The target is a tail fiber assembly protein: MVKYEKWVWTNGAALNEKQVVVNIDCGNVSWYDLMDELDKQPDRWVVCVAPEGYITWATSGPVSGVYAPSEGHTVIVTDDVPFQEGDVLRNFEWTGATFLRKEEPKPVVRTKEDIMADLLKLQEELKAM

The starting design is a 63-residue minibinder: GNQIIINFIPEEDEAELIFSVGGKYDMEMSKRVPLSELSFDVVQEVQEEFQASEEYKEYLKNN

Predicted complex (target, then binder):
């Protein structure tokens, strides 16, 4: 597992009076150079995570062009993730060290008192008709 | 290679955000935003919109 933490976006080289390239760097590593390198690597996942731990994107394929990490995010290169192509990424999170599957919301278990309250409320509504 | 370019259009009070993939002859996607809304957060949001586009998904299938 390789981590590239706390990406920074800056105004880069001016191409002309109106156009500026966006620089995207992690320390001395340029995203443009890194994505070219990652595109040549087979059998790996590239995952971008927010500082809060939510996954912004994940790919086992190319990262070129439109997968740049957001300001302050982390890019993780690994062959071991708990998800696969097509999974809903919001079901997973990054802890700072590993990926976890979020627990599904449990069905709302209504207590006997909750059920009785609803029945009494319905009964009152029927009487008022 | 691939680049993210901000094209300033002050006469229209806009910036054009330009995303190129595989160089400008393979695929280029752009969107204009008001200069008052220009920030790297907005550039990132537009990038995510392009990542979800059918045009980009089709590009990935063929490349």
């Amino acid at each position: 597992m390789v981590k590239y933490e706390k990406w920074v976006w800056t105004n880069g080289a001016a191409l002309n009076e109106k156009q500026v390239v966006v620089n995207i760097d992690c320390g001395n590593v340029s995203w443009y150079d890194l994505m070219d390198e990652l595109d040549k690597q087979p059998d790996r996942w590239v995952v971008c995570v927010a500082p809060e731990g939510y996954i912004t994107w994940a790919t086992s394929g190319p990262v070129s062009g439109v997968y740049a990490p957001s300001e302050g995010h982390t890019v993780i290169v690994t062959d071991d993730v708990p998800f696969q192509e097509g999974d809903v990424l919001r079901n997973f999170e990054w802890t700072g060290a590993t990926f976890l599957r979020k627990e599904e919301p449990k069905p709302v278990v209504r207590t006997k008192e909750d059920i009785m309250a609803d029945l009494l409320k319905l009964q009152e509504e029927l009487k008022a008709m | 290679g691939n680049q993210i370019i901000i094209n300033f259009i002050p006469e229209e009070d806009e910036a054009e955000l330009i995303f190129s993939v595989g160089g400008k002859y393979d695929m280029e996607m752009s969107k204009r935003v008001p200069l008052s809304e220009l920030s790297f957060d907005v550039v990132q949001e537009v990038q995510e919109e392009f990542q979800a586009s059918e045009e980009y998904k089709e590009y990935l299938k063929n490349n």

The binder's first strand pairs with the target's backbone at K18, V20 and V22. Its first helix lies against the target's W9 and, along with its second strand and second helix, meets a target loop running from S64 to A68. All structures and binding changes here are computed predictions, not observations. Each mutant is made from the best design so far, the incumbent, and compared with it.

Q: What does S20->T + Q51->M do to the starting design?

A: It is predicted to impair binding severely. The binder's S20 only grazes target G65, whereas Q51 hydrogen-bonds to the backbone of target V66 and lies against Y67. Methionine cannot donate such a bond, but the mutant has no reliable pose, so the cause is uncertain.

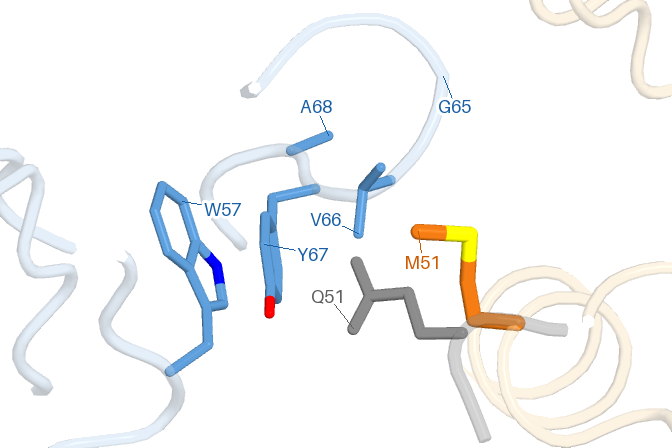
Q51->M near V66 and Y67, with the old side chain gray, the new one orange and target residues blue. Throughout, dashed lines are the polar contacts of just the one model drawn; the description keeps to bonds found in a majority of the models.

Q: How does F8->D + E11->W fare?

A: Binding is predicted to diminish sharply. The binder's F8 covers target V20, and its E11 forms a salt bridge with target K18. The mutant cannot be placed confidently, and either the lost ring or the lost charge pair could be responsible.

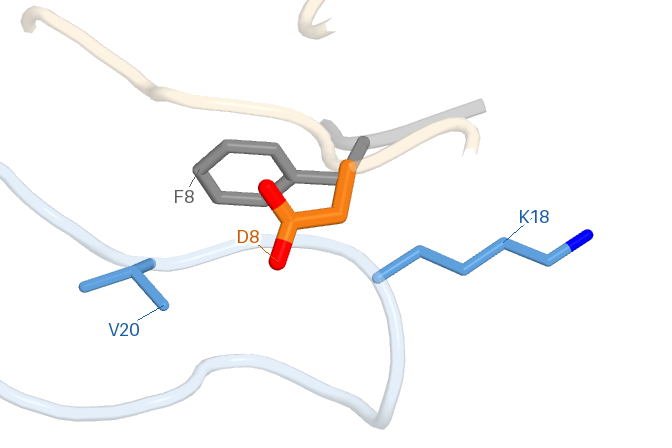
F8->D beside target K18 and V20.

Q: What follows from F40->H in the first helix?

A: This is predicted to be harmful. F40 rests against target W9, T10 and V22. No dependable pose emerges for the mutant, but histidine may be too polar for this largely hydrophobic patch.

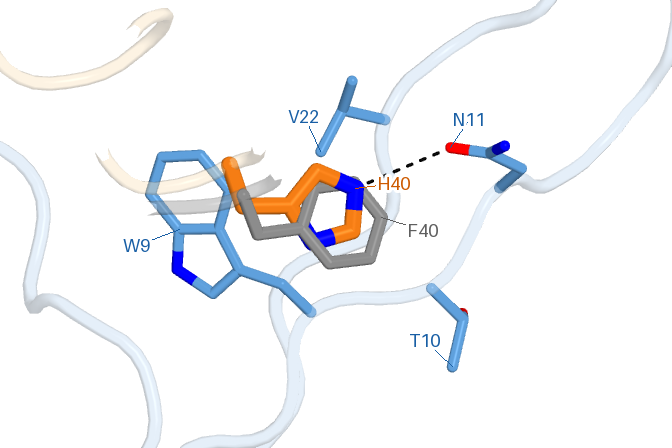
F40->H among target W9, T10 and V22.

Q: And L60->R in the second helix?

A: It is predicted to improve binding and becomes the incumbent. Leucine skims target Y67, and arginine only brushes T59, G65 and V66, which explains little. The gain may be indirect: binder N2 acquires hydrogen bonds to target W31 and V66, and binder F19 reaches Y67.

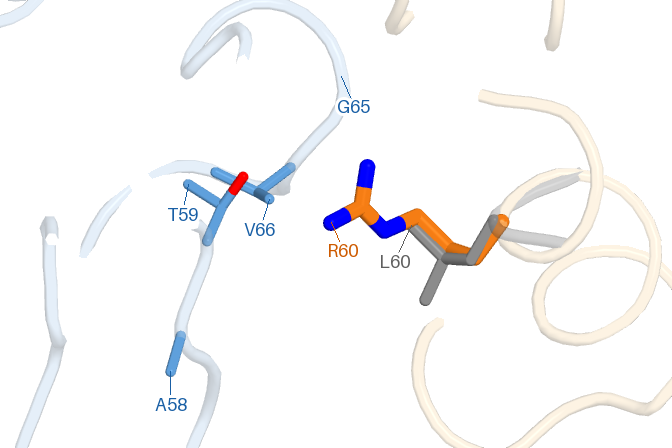
L60->R near target T59, G65 and V66, with the old binder laid onto the new pose.

Q: What is the effect of N2->M + Y56->W?

A: The pair is predicted to be very harmful. Methionine lacks the amide with which N2 bonds to target W31 and V66, and tryptophan lacks the hydroxyl that Y56 offers to target G65. With no trustworthy pose, either loss remains a plausible cause.

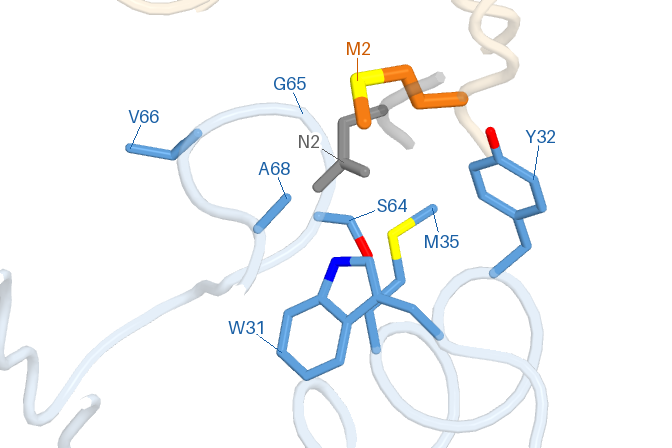
N2->M near target W31, M35 and V66.

Q: How does I6->W + V43->Q compare with the incumbent?

A: It is predicted to diminish binding greatly. In the first strand, I6 contacts target V22, while V43 in the first helix touches target W9. The mutant's placement is uncertain, but excess bulk at 6 or polarity at 43 could disturb this nonpolar packing.

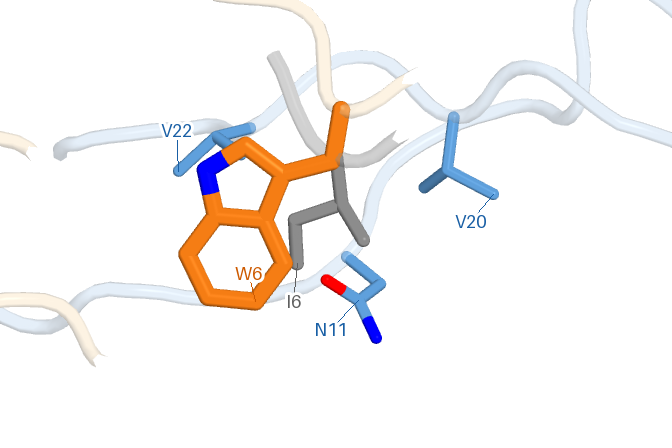
I6->W beside target V20 and V22.

Q: What happens with N2->D + F19->R?

A: These mutations are predicted to impair binding badly. Aspartate keeps the contact with target M35 but trades hydrogen bonds to W31 and V66 for one to G65. In the second strand, arginine meets target G65 where phenylalanine met Y67. The new charges may be poorly accommodated here.

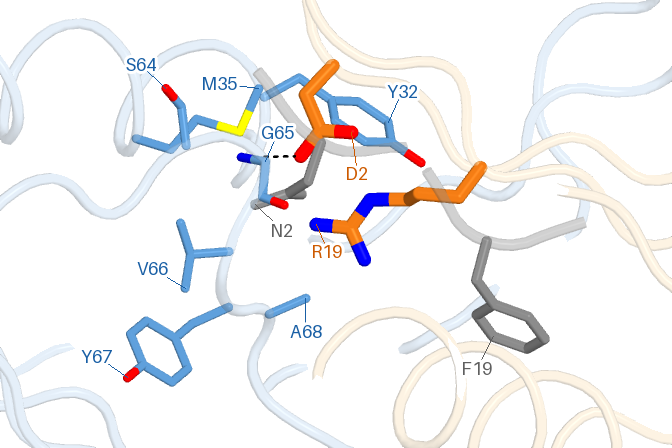
N2->D + F19->R near target M35, G65 and Y67.

Q: What about I5->T in the first strand?

A: It is predicted to diminish binding. Isoleucine touches target L15 and Q19, while the smaller, more polar threonine keeps only Q19. The hydrophobic contact with L15 probably matters.

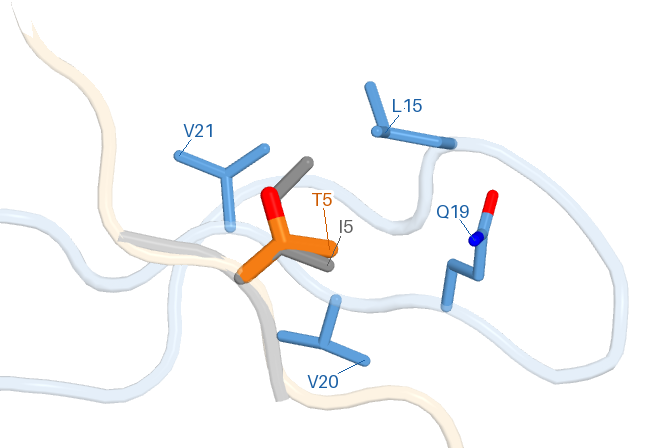
I5->T beside target L15 and Q19.

Q: What does V21->L do in the second strand?

A: It is predicted to boost binding and is carried forward with R60. Both side chains sit against target G65 and Y67, so the longer leucine may simply fit better. Elsewhere, binder Q47 gains contact with target W9, and binder Q51 bonds to the backbone of target T56.

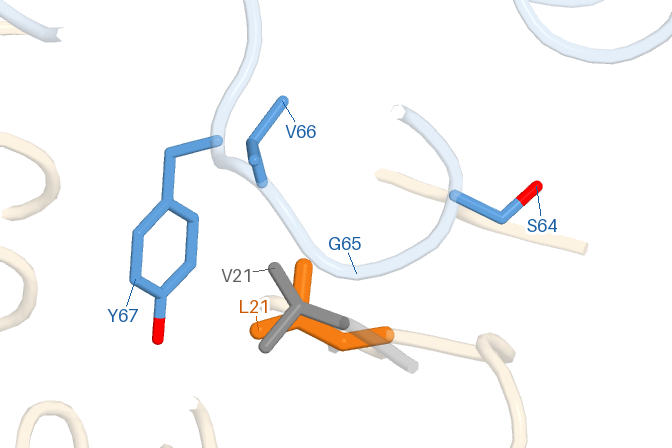
V21->L against target G65 and Y67.

Q: How does G22->S + F40->M turn out?

A: The pair is predicted to be helpful, and both are kept. G22 hardly reaches target S64, whereas S22 uses its backbone to hydrogen-bond with S64 and G65. M40 retains phenylalanine's contacts with target W9, T10, N11 and V22, suggesting that a flexible hydrophobic chain can replace the ring. Neither mutation can be credited alone.

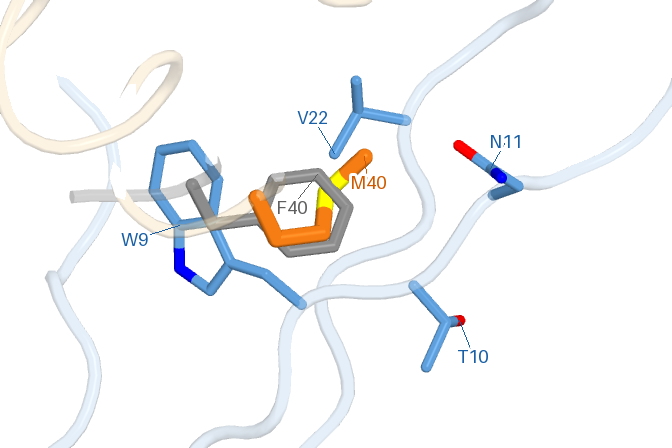
F40->M among target W9, T10, N11 and V22.

Q: What comes of F8->Q + R60->L?

A: This mutant is predicted to impair binding. Q8 keeps the backbone pairing with target K18 but loses the packing against K18 and V20. Restoring L60 removes arginine's contact with target V66 and the hydrogen bond it now makes to the backbone of target A58. Both losses may contribute.

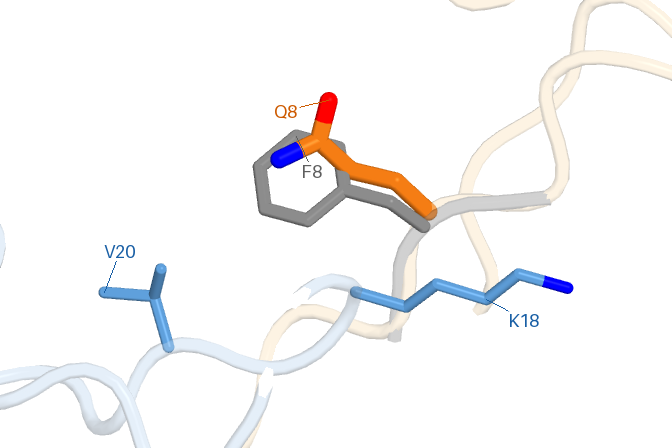
F8->Q beside target K18 and V20.

Q: And I6->M + F8->Y?

A: Together they are predicted to improve binding, giving a new incumbent. Both preserve the strand pairing. M6 adds target V20 to isoleucine's packing against V22, and Y8 covers target K18 and V20 as phenylalanine did. Fuller coverage of these valines may explain the gain, though the mutations are not tested separately.

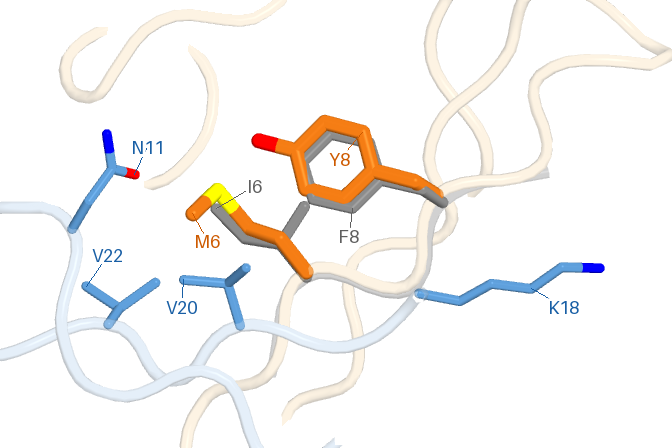
I6->M + F8->Y along target K18, V20 and V22.

Q: How does I4->Q fare in the first strand?

A: It is predicted to be highly harmful. Glutamine still pairs with and touches target V22, and its backbone gains a bond to target Y32, but isoleucine's contact with W9 disappears. A polar amide seems a poor substitute between these hydrophobic residues.

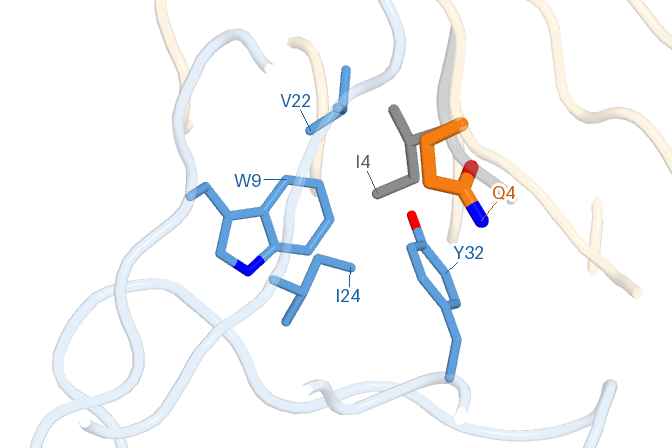
I4->Q near target W9, V22 and Y32.

Q: What is the effect of Y8->G?

A: Binding is predicted to diminish steeply. The backbone bond to target K18 survives, but the packing against K18 and V20 goes, as does binder E11's salt bridge to K18. The ring may both cover the valine and help position the lysine.

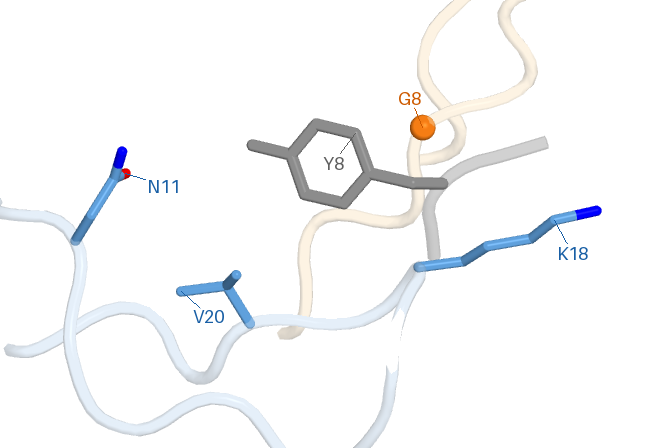
Y8->G beside target K18 and V20.

Q: What happens with L21->M + V43->M?

A: The combination is predicted to impair binding strongly. M21 keeps leucine's contact with target G65 but loses Y67, while M43 adds target V22 to valine's contact with W9. Lost packing at 21 or crowding at 43 could be the cause.

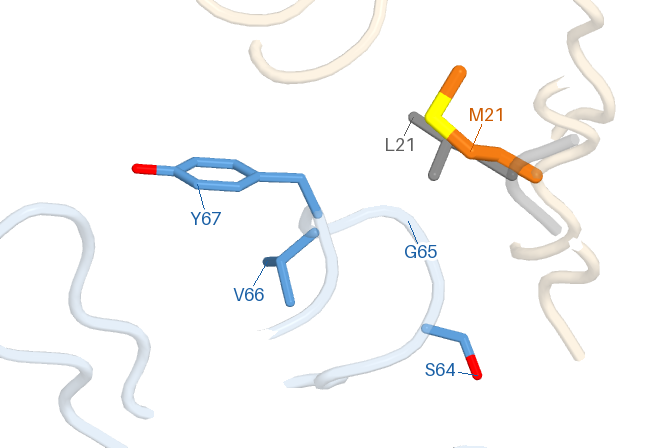
L21->M near target G65 and Y67.

Q: What about I4->V + Q44->F?

A: This is predicted to be very harmful. V4 still touches target W9 and V22, though with less bulk. In the first helix, F44 stays against target W9 and E71 but gives up glutamine's contact with S70 and its hydrogen bond to the E71 backbone. Either change might weaken the fit.

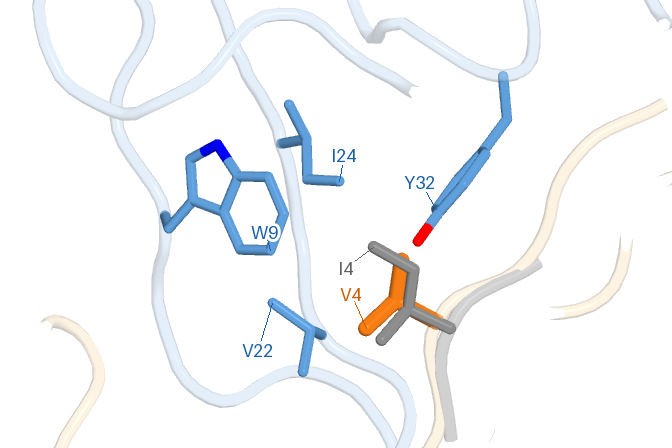
I4->V near target W9 and V22.

Q: How does S22->L + Q44->S turn out?

A: It is predicted to diminish binding greatly. In this incumbent S22 only grazes target S64, as does leucine, so those contacts explain little. S44 keeps target W9 but loses S70 and E71, including the hydrogen bond, suggesting that serine is too short.

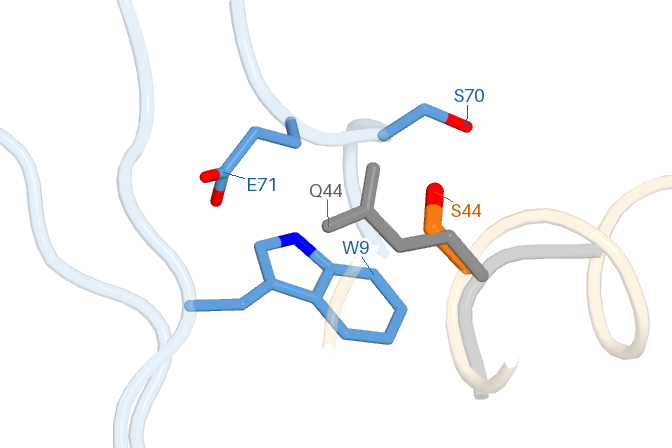
Q44->S near target W9, S70 and E71.

The best design carries I6->M + F8->Y + V21->L + G22->S + F40->M + L60->R, which together are predicted to improve binding greatly over the start, with a confidently modelled interface.

Its sequence is: GNQIIMNYIPEEDEAELIFSLSGKYDMEMSKRVPLSELSMDVVQEVQEEFQASEEYKEYRKNN

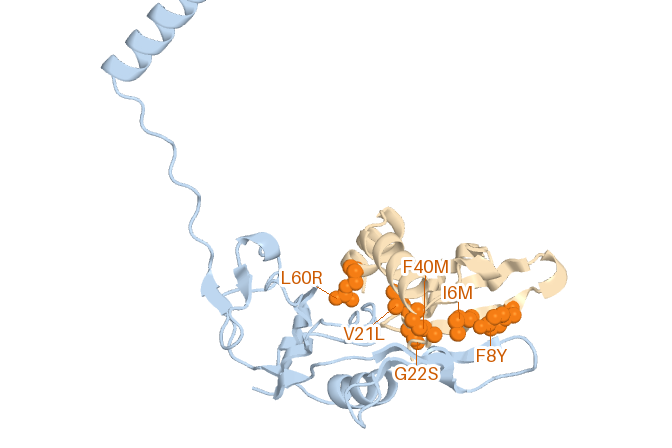
The final complex, with the target pale blue, the binder pale orange and side chains that differ from the start as orange spheres.

The predictions favor a binder strand paired with target K18, V20 and V22 and lined with hydrophobic side chains: isoleucines at 4 and 5, methionine at 6 and an aromatic ring at 8, with E11 nearby to meet the lysine. Backbone pairing alone appears insufficient, since Q4 and G8 keep it and are still predicted to be very harmful.

Around target W9, they favor nonpolar M40 and a compact V43, plus Q44, which is long and polar enough to bond to the backbone of target E71. Along the target's S64 to A68 loop, they favor leucine at 21 against Y67, and side chains that can donate hydrogen bonds to the loop's backbone, as binder N2, Q47, Y56 and R60 do. They disfavor polar replacements at 4, 5 and 40 and removal of the ring at 8. Less certainly, because the evidence comes from paired mutations, they also disfavor extra bulk at 43, tryptophan at 6 and loss of the amides at 2 and 44.